User: How does a nanobody grip a surface that mixes greasy side chains with charged ones and exposed backbone, where any polar group it buries gives up water and needs a new partner? The target is the PpiC domain of the chaperone SurA from Vibrio parahaemolyticus.

Target sequence: TVQYKIGHIQLRFTDGQDKSEVEAQAKALVKKLNDGADFTEMAYTYSKGPKALQGGDWGWMRKEEMPTIFADQIKMQNKGSIIGPFRSGVGFHILKIED

Starting nanobody: EVQLLESGGGEVQPGGSLRLSCAASGFVSSLTIMSWYRQAPGKQREWVSTIWRKAPPSYAESVKGRFTISRDNAKNTLYLQMSSLRAEDTAVYYCAADEKASSDGLGDDEGSYKYWGQGTLVTVKP

This is the structural model for those sequences.
């Protein structure tokens, strides 16, 4: 069975904030990551999601062991890549799939 | 068929702690996602927390930092460790579970759960 090592960043919607502003923040962060910013440092700095203080590191897991909205975003060609941003009810998400 | 049975409710002082359990029986090996919900008197049932078999759990903002969800996959039991309890935490707490991981987010869609327990009452004294 295939396992994926998951890094996760969540930018959360807050009361009174335009959701398009959170989307723009998420897109800007993806650009920084694609330009070489350290994912662990960006998660520590910006993420409001689980494991933010551990660099967003969720560890190794199979697709059926994670939320479906994350599992649906992952493809074999994504190894080493940044995935996102993508929206959920709580905010925008960015994933890194490590080799 | 899965049956869920909550326990551990009771009265507690503000600032106190309480641990809820939800024992699952039946075809429990198929359960992928488990959650806690709560319903205060006169209010709609609200999502509290969700856990998958391995991914990190998620929490409603109102309980984040105070409540910890966990599951024992070998015993098929879901737990909710509640601390720093407040009067607004008074509610009937329900266990919910499903065979499929939630399709529409981080487990906070009440309509995606097939199995529900009967609830256990938590009262935080004023």

Reply: It has to match both shape and chemistry, patch by patch. All structures and binding effects here are evaluated computationally, not measured. Numbering is sequential along each chain and follows no antibody scheme.

At the start, the binder's CDR2 loop lies against target residues including Trp58, Met66 and Pro67, while CDR3 reaches target Thr68 and Val90.

User: What does changing binder aspartate 108 to phenylalanine do?

Reply: It is computed to be unfavorable. Asp108, in CDR3, only grazes target Val90, and with phenylalanine the binder has no reliable predicted placement. So faint a contact does not explain the loss.

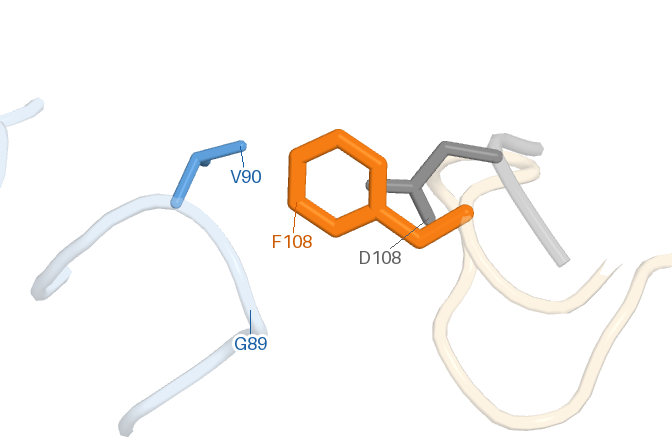
Binder aspartate 108 (gray) to phenylalanine (orange), with target Gly89 and Val90 in blue. These views use one predicted model apiece and draw its polar contacts as dashes; the description keeps to bonds found in a majority of the models.

User: And proline 57 to histidine, in CDR2?

Reply: This too is computed to be unfavorable. Pro57 hardly meets target Pro50, yet the variant's binding mode is uncertain. Proline restricts the backbone, so it may help shape the loop.

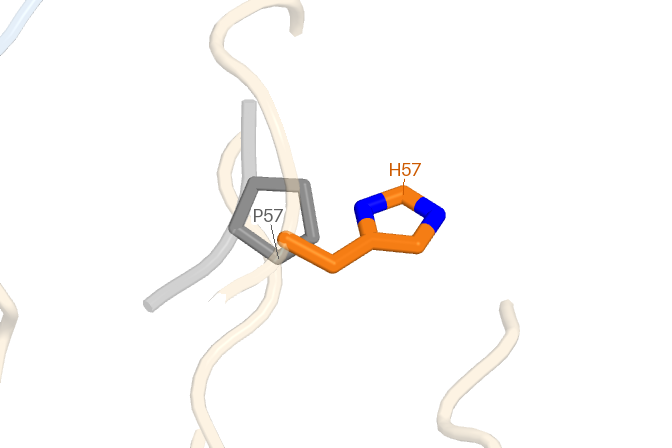
Binder proline 57 to histidine, with no target residue near enough to draw.

User: What about alanine 55 to methionine?

Reply: The change is computed to be unfavorable. Ala55 in CDR2 rests against target Trp58 and Met66, and its backbone hydrogen-bonds to that of target Glu65. The variant cannot be placed with confidence, perhaps because such a close approach leaves little room for methionine.

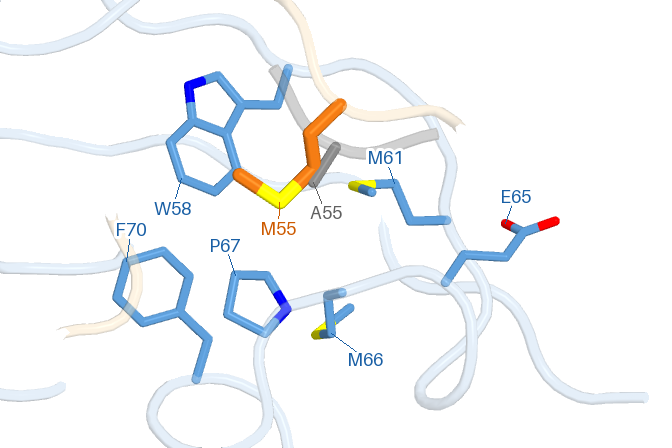
Binder alanine 55 to methionine, with target Trp58, Met61, Glu65 and Met66.

User: Suppose CDR3 takes serine 103 to threonine and aspartate 104 to phenylalanine.

Reply: That pair is computed to be unfavorable. Both original residues skim target Ile69, and Ser103 also brushes target Thr68. No dependable arrangement emerges for the variant, and these light contacts do not say why.

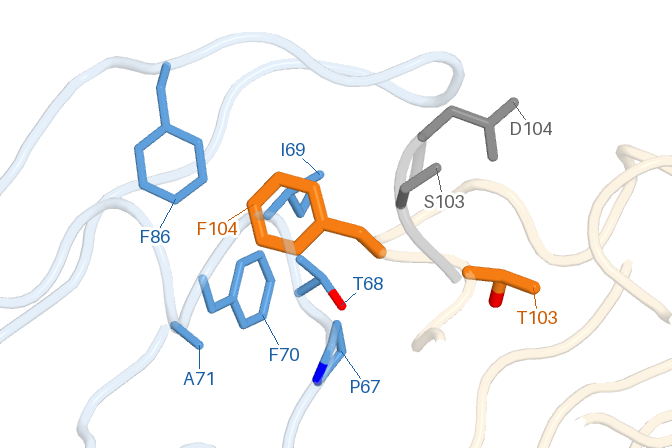
Binder serine 103 to threonine and aspartate 104 to phenylalanine, overlaid on the earlier pose near target Thr68 and Ile69.

User: How about tryptophan 52 to leucine with leucine 106 to methionine?

Reply: Together they are computed to be unfavorable. Trp52 in CDR2 covers target Met66 and Pro67, and Leu106 in CDR3 leans on target Val90. Afterward the binder's position is unclear. Losing a broad ring could weaken the nonpolar packing, but neither change is tested alone.

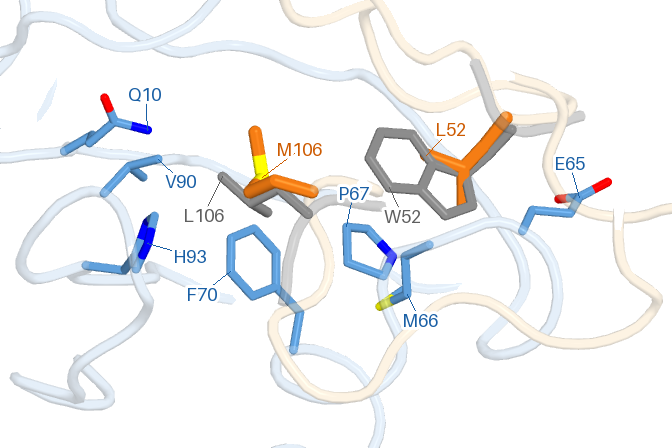
Binder tryptophan 52 to leucine and leucine 106 to methionine, with target Met66, Pro67 and Val90.

User: What comes of proline 56 to glycine plus serine 103 to lysine?

Reply: The design is computed to be unfavorable. Pro56 in CDR2 nestles against target Pro50, Lys51 and Trp58, whereas Ser103 is peripheral. The variant lacks a trustworthy pose. Glycine plausibly costs both packing and stiffness, though the lysine may contribute.

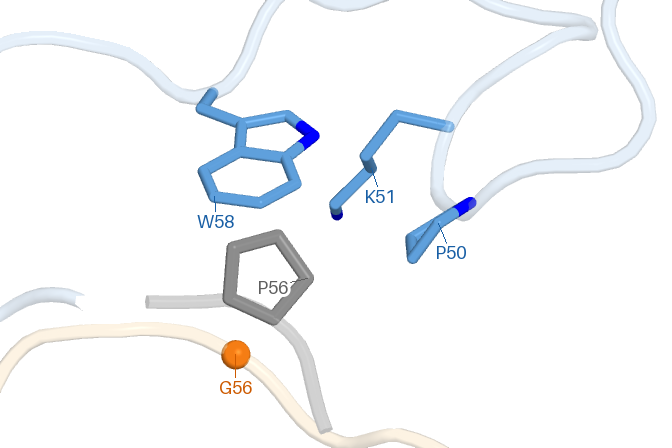
Binder proline 56 to glycine, overlaid on the earlier pose beside target Pro50, Lys51 and Trp58.

User: And proline 56 to isoleucine alone?

Reply: It is also computed to be unfavorable, so the start remains the best design so far. Proline's fit against target Pro50, Lys51 and Trp58 gives way to an uncertain placement. Isoleucine is nonpolar too, which suggests that the ring's shape or rigidity matters.

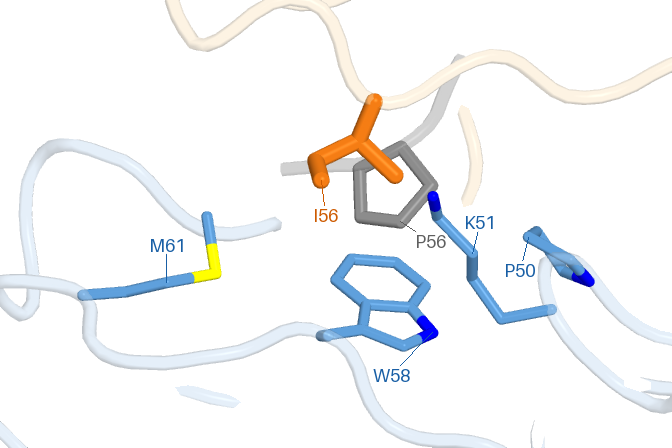
Binder proline 56 to isoleucine, with target Pro50, Lys51, Trp58 and Met61.

User: What does threonine 32 to arginine do in CDR1?

Reply: It is computed to be favorable and is carried forward. Threonine scarcely reaches target Glu64, while the longer arginine lies against it. A positive charge probably suits this acidic neighbor, although no salt bridge is predicted.

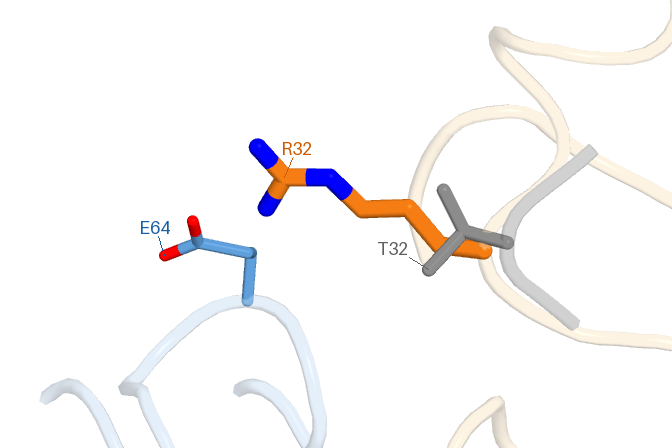
Binder threonine 32 to arginine, with target Glu64.

User: On that background, what about lysine 54 to leucine and proline 57 to phenylalanine?

Reply: These are computed to be strongly unfavorable. Lys54 in CDR2 hydrogen-bonds to the backbone of target Trp60, lies along target Met61 and Glu65, and pairs backbones with the latter. Pro57 just brushes target Pro50. The variant finds no convincing placement. Leucine's side chain cannot donate a hydrogen bond, a likely cost, but losing the proline may also matter.

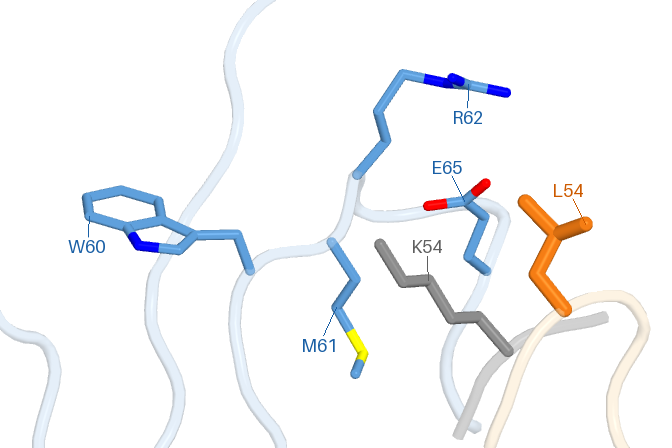
Binder lysine 54 to leucine, overlaid on the earlier pose near target Trp60, Met61 and Glu65.

User: And alanine 101 to glutamate with aspartate 108 to glutamate?

Reply: This CDR3 pair is computed to be favorable, and both join Arg32 in the best design so far. Ala101 makes only glancing contact with target Thr68. Glu101 sits against target Pro67 and Thr68, hydrogen-bonding to the threonine's backbone and side chain. Binder position 108 still only grazes target Val90, so the contacts point toward position 101 without isolating it.

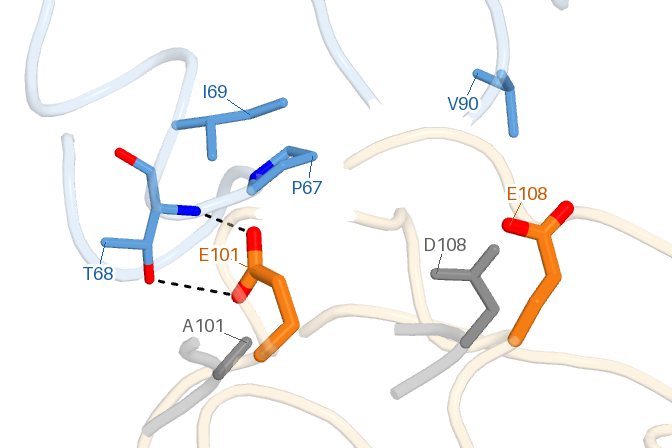
Binder alanine 101 to glutamate and aspartate 108 to glutamate, with target Pro67, Thr68 and Val90.

User: What happens with tryptophan 52 to aspartate and glycine 105 to tyrosine?

Reply: The combination is computed to be strongly unfavorable. It removes the ring covering target Met66 and Pro67 and adds bulk where CDR3 skims target Gly89, leaving no reliable pose. Charge against a nonpolar patch, crowding in the loop, or both could be responsible.

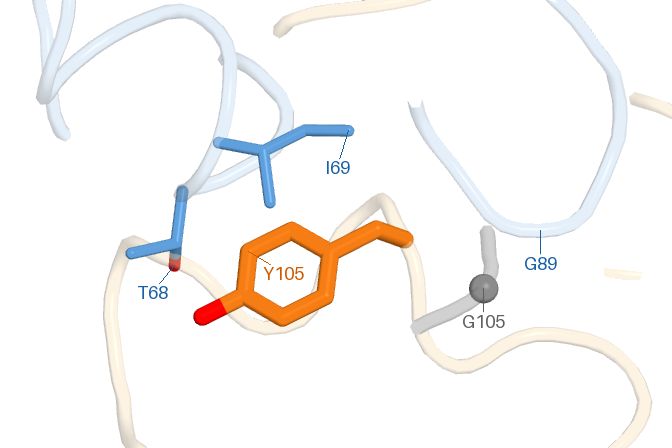
Binder glycine 105 to tyrosine, overlaid on the earlier pose near target Thr68, Ile69 and Gly89.

User: How does binder serine 58 to phenylalanine fare?

Reply: It is computed to be favorable and is kept. This CDR2 serine has no consistent partner, whereas phenylalanine contacts target His8, Gln10, Pro50, Trp58, Phe70, Val90 and His93. Its ring appears to fill an aromatic-rich pocket that serine is too small and polar to use. Binder Ala55 also gains contact with target Met61.

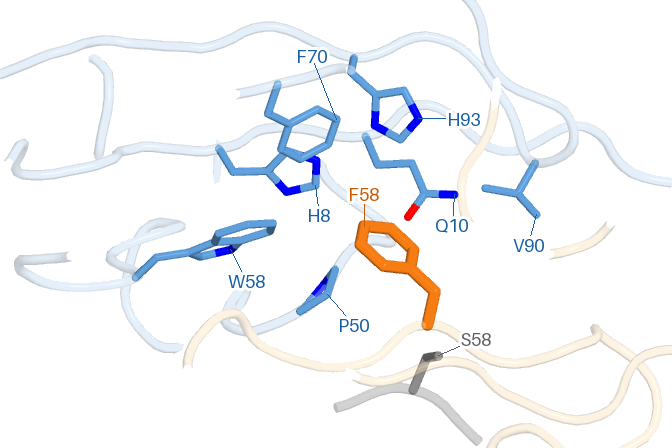
Binder serine 58 to phenylalanine, with target His8, Gln10, Pro50, Trp58, Phe70, Val90 and His93.

User: And isoleucine 33 to valine, in CDR1?

Reply: That is computed to be neutral, so isoleucine stays. Neither side chain touches the target consistently. Elsewhere, binder Arg32 gains packing with target Thr68 while binder Phe58 loses it with target Phe70, to little net effect.

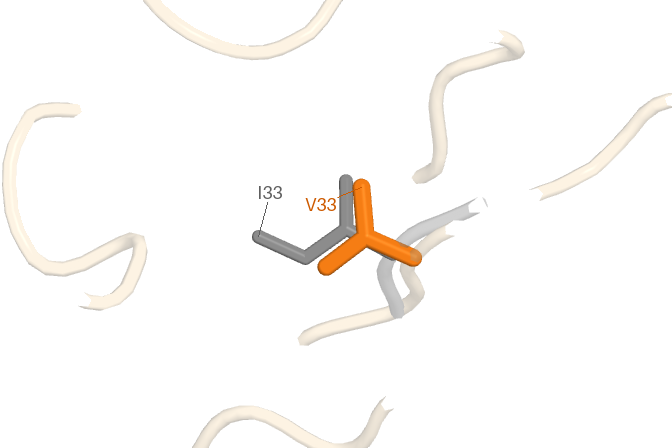
Binder isoleucine 33 to valine, with no target residue near enough to draw.

User: What about serine 103 to threonine with leucine 106 to isoleucine?

Reply: The pair is computed to be about neutral and is not kept. Binder position 103 loses its faint contacts. Leu106, which now lies against target Pro67, Ile69, Phe70 and Ser88, gives way to an isoleucine against target Phe70 and Val90. Binder Glu108 gains packing with target Gly89, binder Phe58 loses target Val90, and binder Lys64 no longer sits near the like charge of target Arg12. These shifts may roughly cancel.

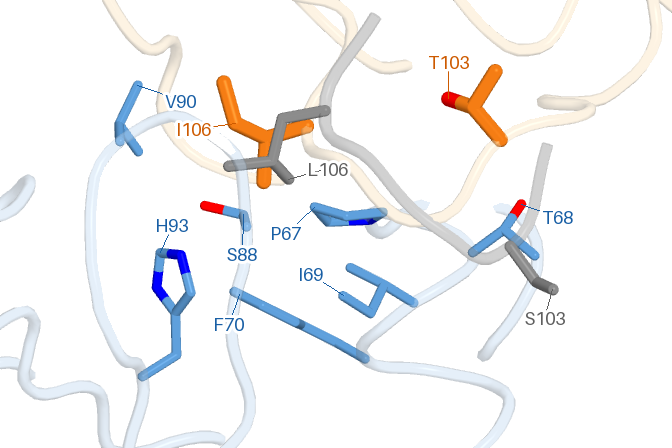
Binder serine 103 to threonine and leucine 106 to isoleucine, with target Pro67, Ile69, Phe70, Ser88 and Val90.

User: Suppose CDR2 takes lysine 54 to glutamine and proline 56 to tyrosine.

Reply: That design is computed to be strongly unfavorable. Tyr56 keeps proline's partners, but Gln54 loses the hydrogen bonds to target Trp60 and Glu65 and merely brushes target Arg62 and Glu65. Although binder Glu108 gains packing with target Gly89, binder Arg32 lets go of target Lys63 and Glu64, and binder Trp52 of target Met66. The interface seems to loosen beyond the changed sites, and either change could contribute.

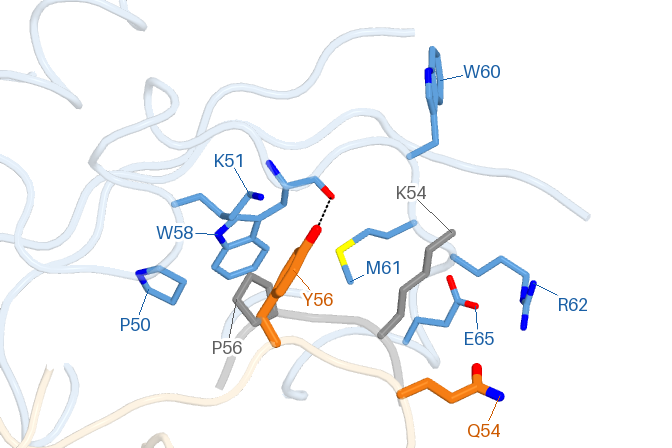
Binder lysine 54 to glutamine and proline 56 to tyrosine, with target Pro50, Trp58, Trp60, Arg62 and Glu65.

User: What do glutamate 101 to aspartate and glutamate 108 to aspartate do?

Reply: They are computed to be favorable, and both are carried forward. Asp101 keeps the hydrogen bonds and packing with target Thr68 but leaves target Pro67. Binder position 108, back to its starting residue, gives up a hydrogen bond that Glu108 by now makes to the backbone of target Gly89. The contacts do not explain the gain, though a shorter side chain may cost less to hold still.

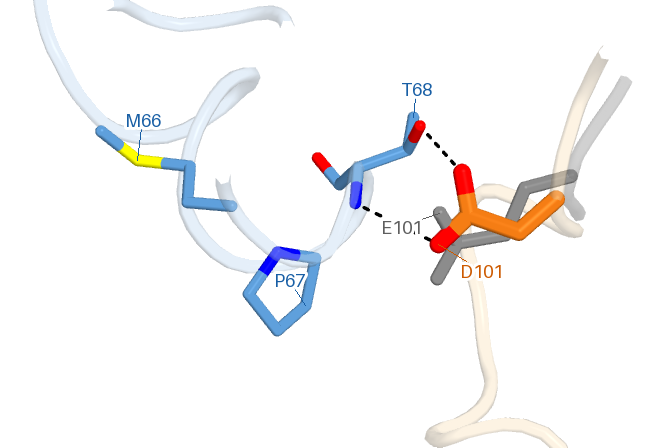
Binder glutamate 101 to aspartate, with target Met66, Pro67 and Thr68.

User: And binder arginine 53 to alanine with phenylalanine 58 to asparagine?

Reply: This CDR2 pair is computed to be unfavorable. Alanine still rests on target Glu65 as arginine does, but Asn58 keeps none of the pocket contacts. Binder Trp47, Ala55 and Lys64 also lose target Val90, Met61 and Lys48, respectively. An emptied pocket is the likely cause, consistent with serine there, though an effect of losing Arg53 cannot be excluded.

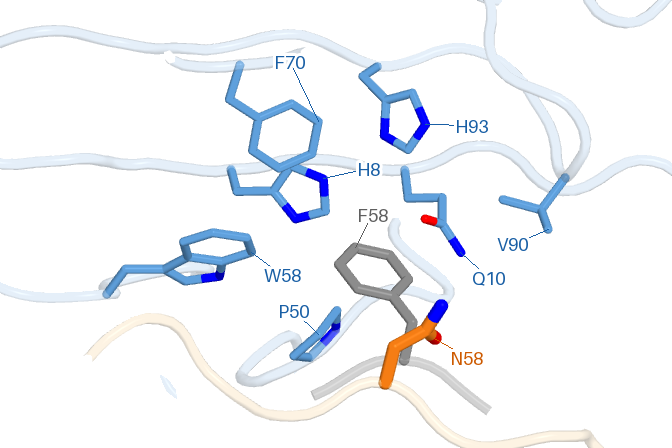
Binder phenylalanine 58 to asparagine, with target His8, Pro50, Trp58, Phe70, Val90 and His93.

User: Which design is best overall?

Reply: It combines threonine 32 to arginine, serine 58 to phenylalanine and alanine 101 to aspartate. It is computed to be far more favorable than the start, with a confidently predicted interface.

Its sequence: EVQLLESGGGEVQPGGSLRLSCAASGFVSSLRIMSWYRQAPGKQREWVSTIWRKAPPFYAESVKGRFTISRDNAKNTLYLQMSSLRAEDTAVYYCAADEKDSSDGLGDDEGSYKYWGQGTLVTVKP

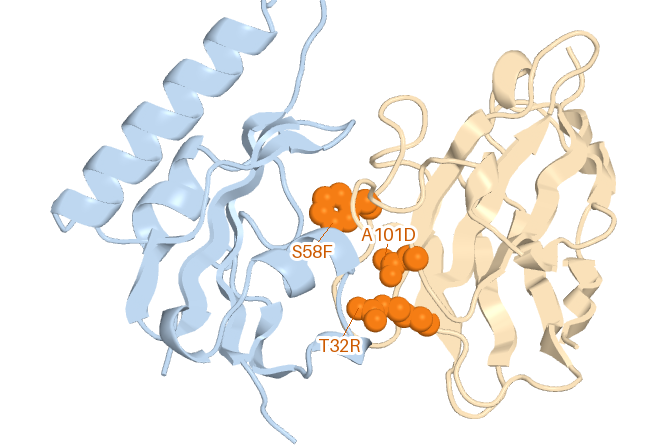
The whole final complex, with the target pale blue, the binder pale orange and the side chains that differ from the start as orange spheres.

User: So what does this target want from a binder?

Reply: The predictions favor a nonpolar center built on CDR2: phenylalanine at binder position 58 in the aromatic-rich pocket, a broad tryptophan at 52 over target Met66 and Pro67, a small alanine at 55, and prolines at 56 and 57. Leucine or isoleucine at binder position 106 adds packing near target Phe70.

Around that center, they favor polar side chains that reach the target's backbone. Binder Lys54 bonds to target Trp60, and a short acid at binder position 101 holds target Thr68. In the final design, binder Arg32 lies along target Glu64 and bonds to target Thr68 and the backbones of target Lys63 and Met66. Binder Glu61, in the framework, adds a salt bridge to target Arg12.

The predictions argue against bulk at binder position 55, replacing either proline, small polar residues at 58 and phenylalanine at 108. Designs that replace Trp52 or Lys54, or put aromatic rings at 104 or 105, are also disfavored, though that evidence comes only from paired changes.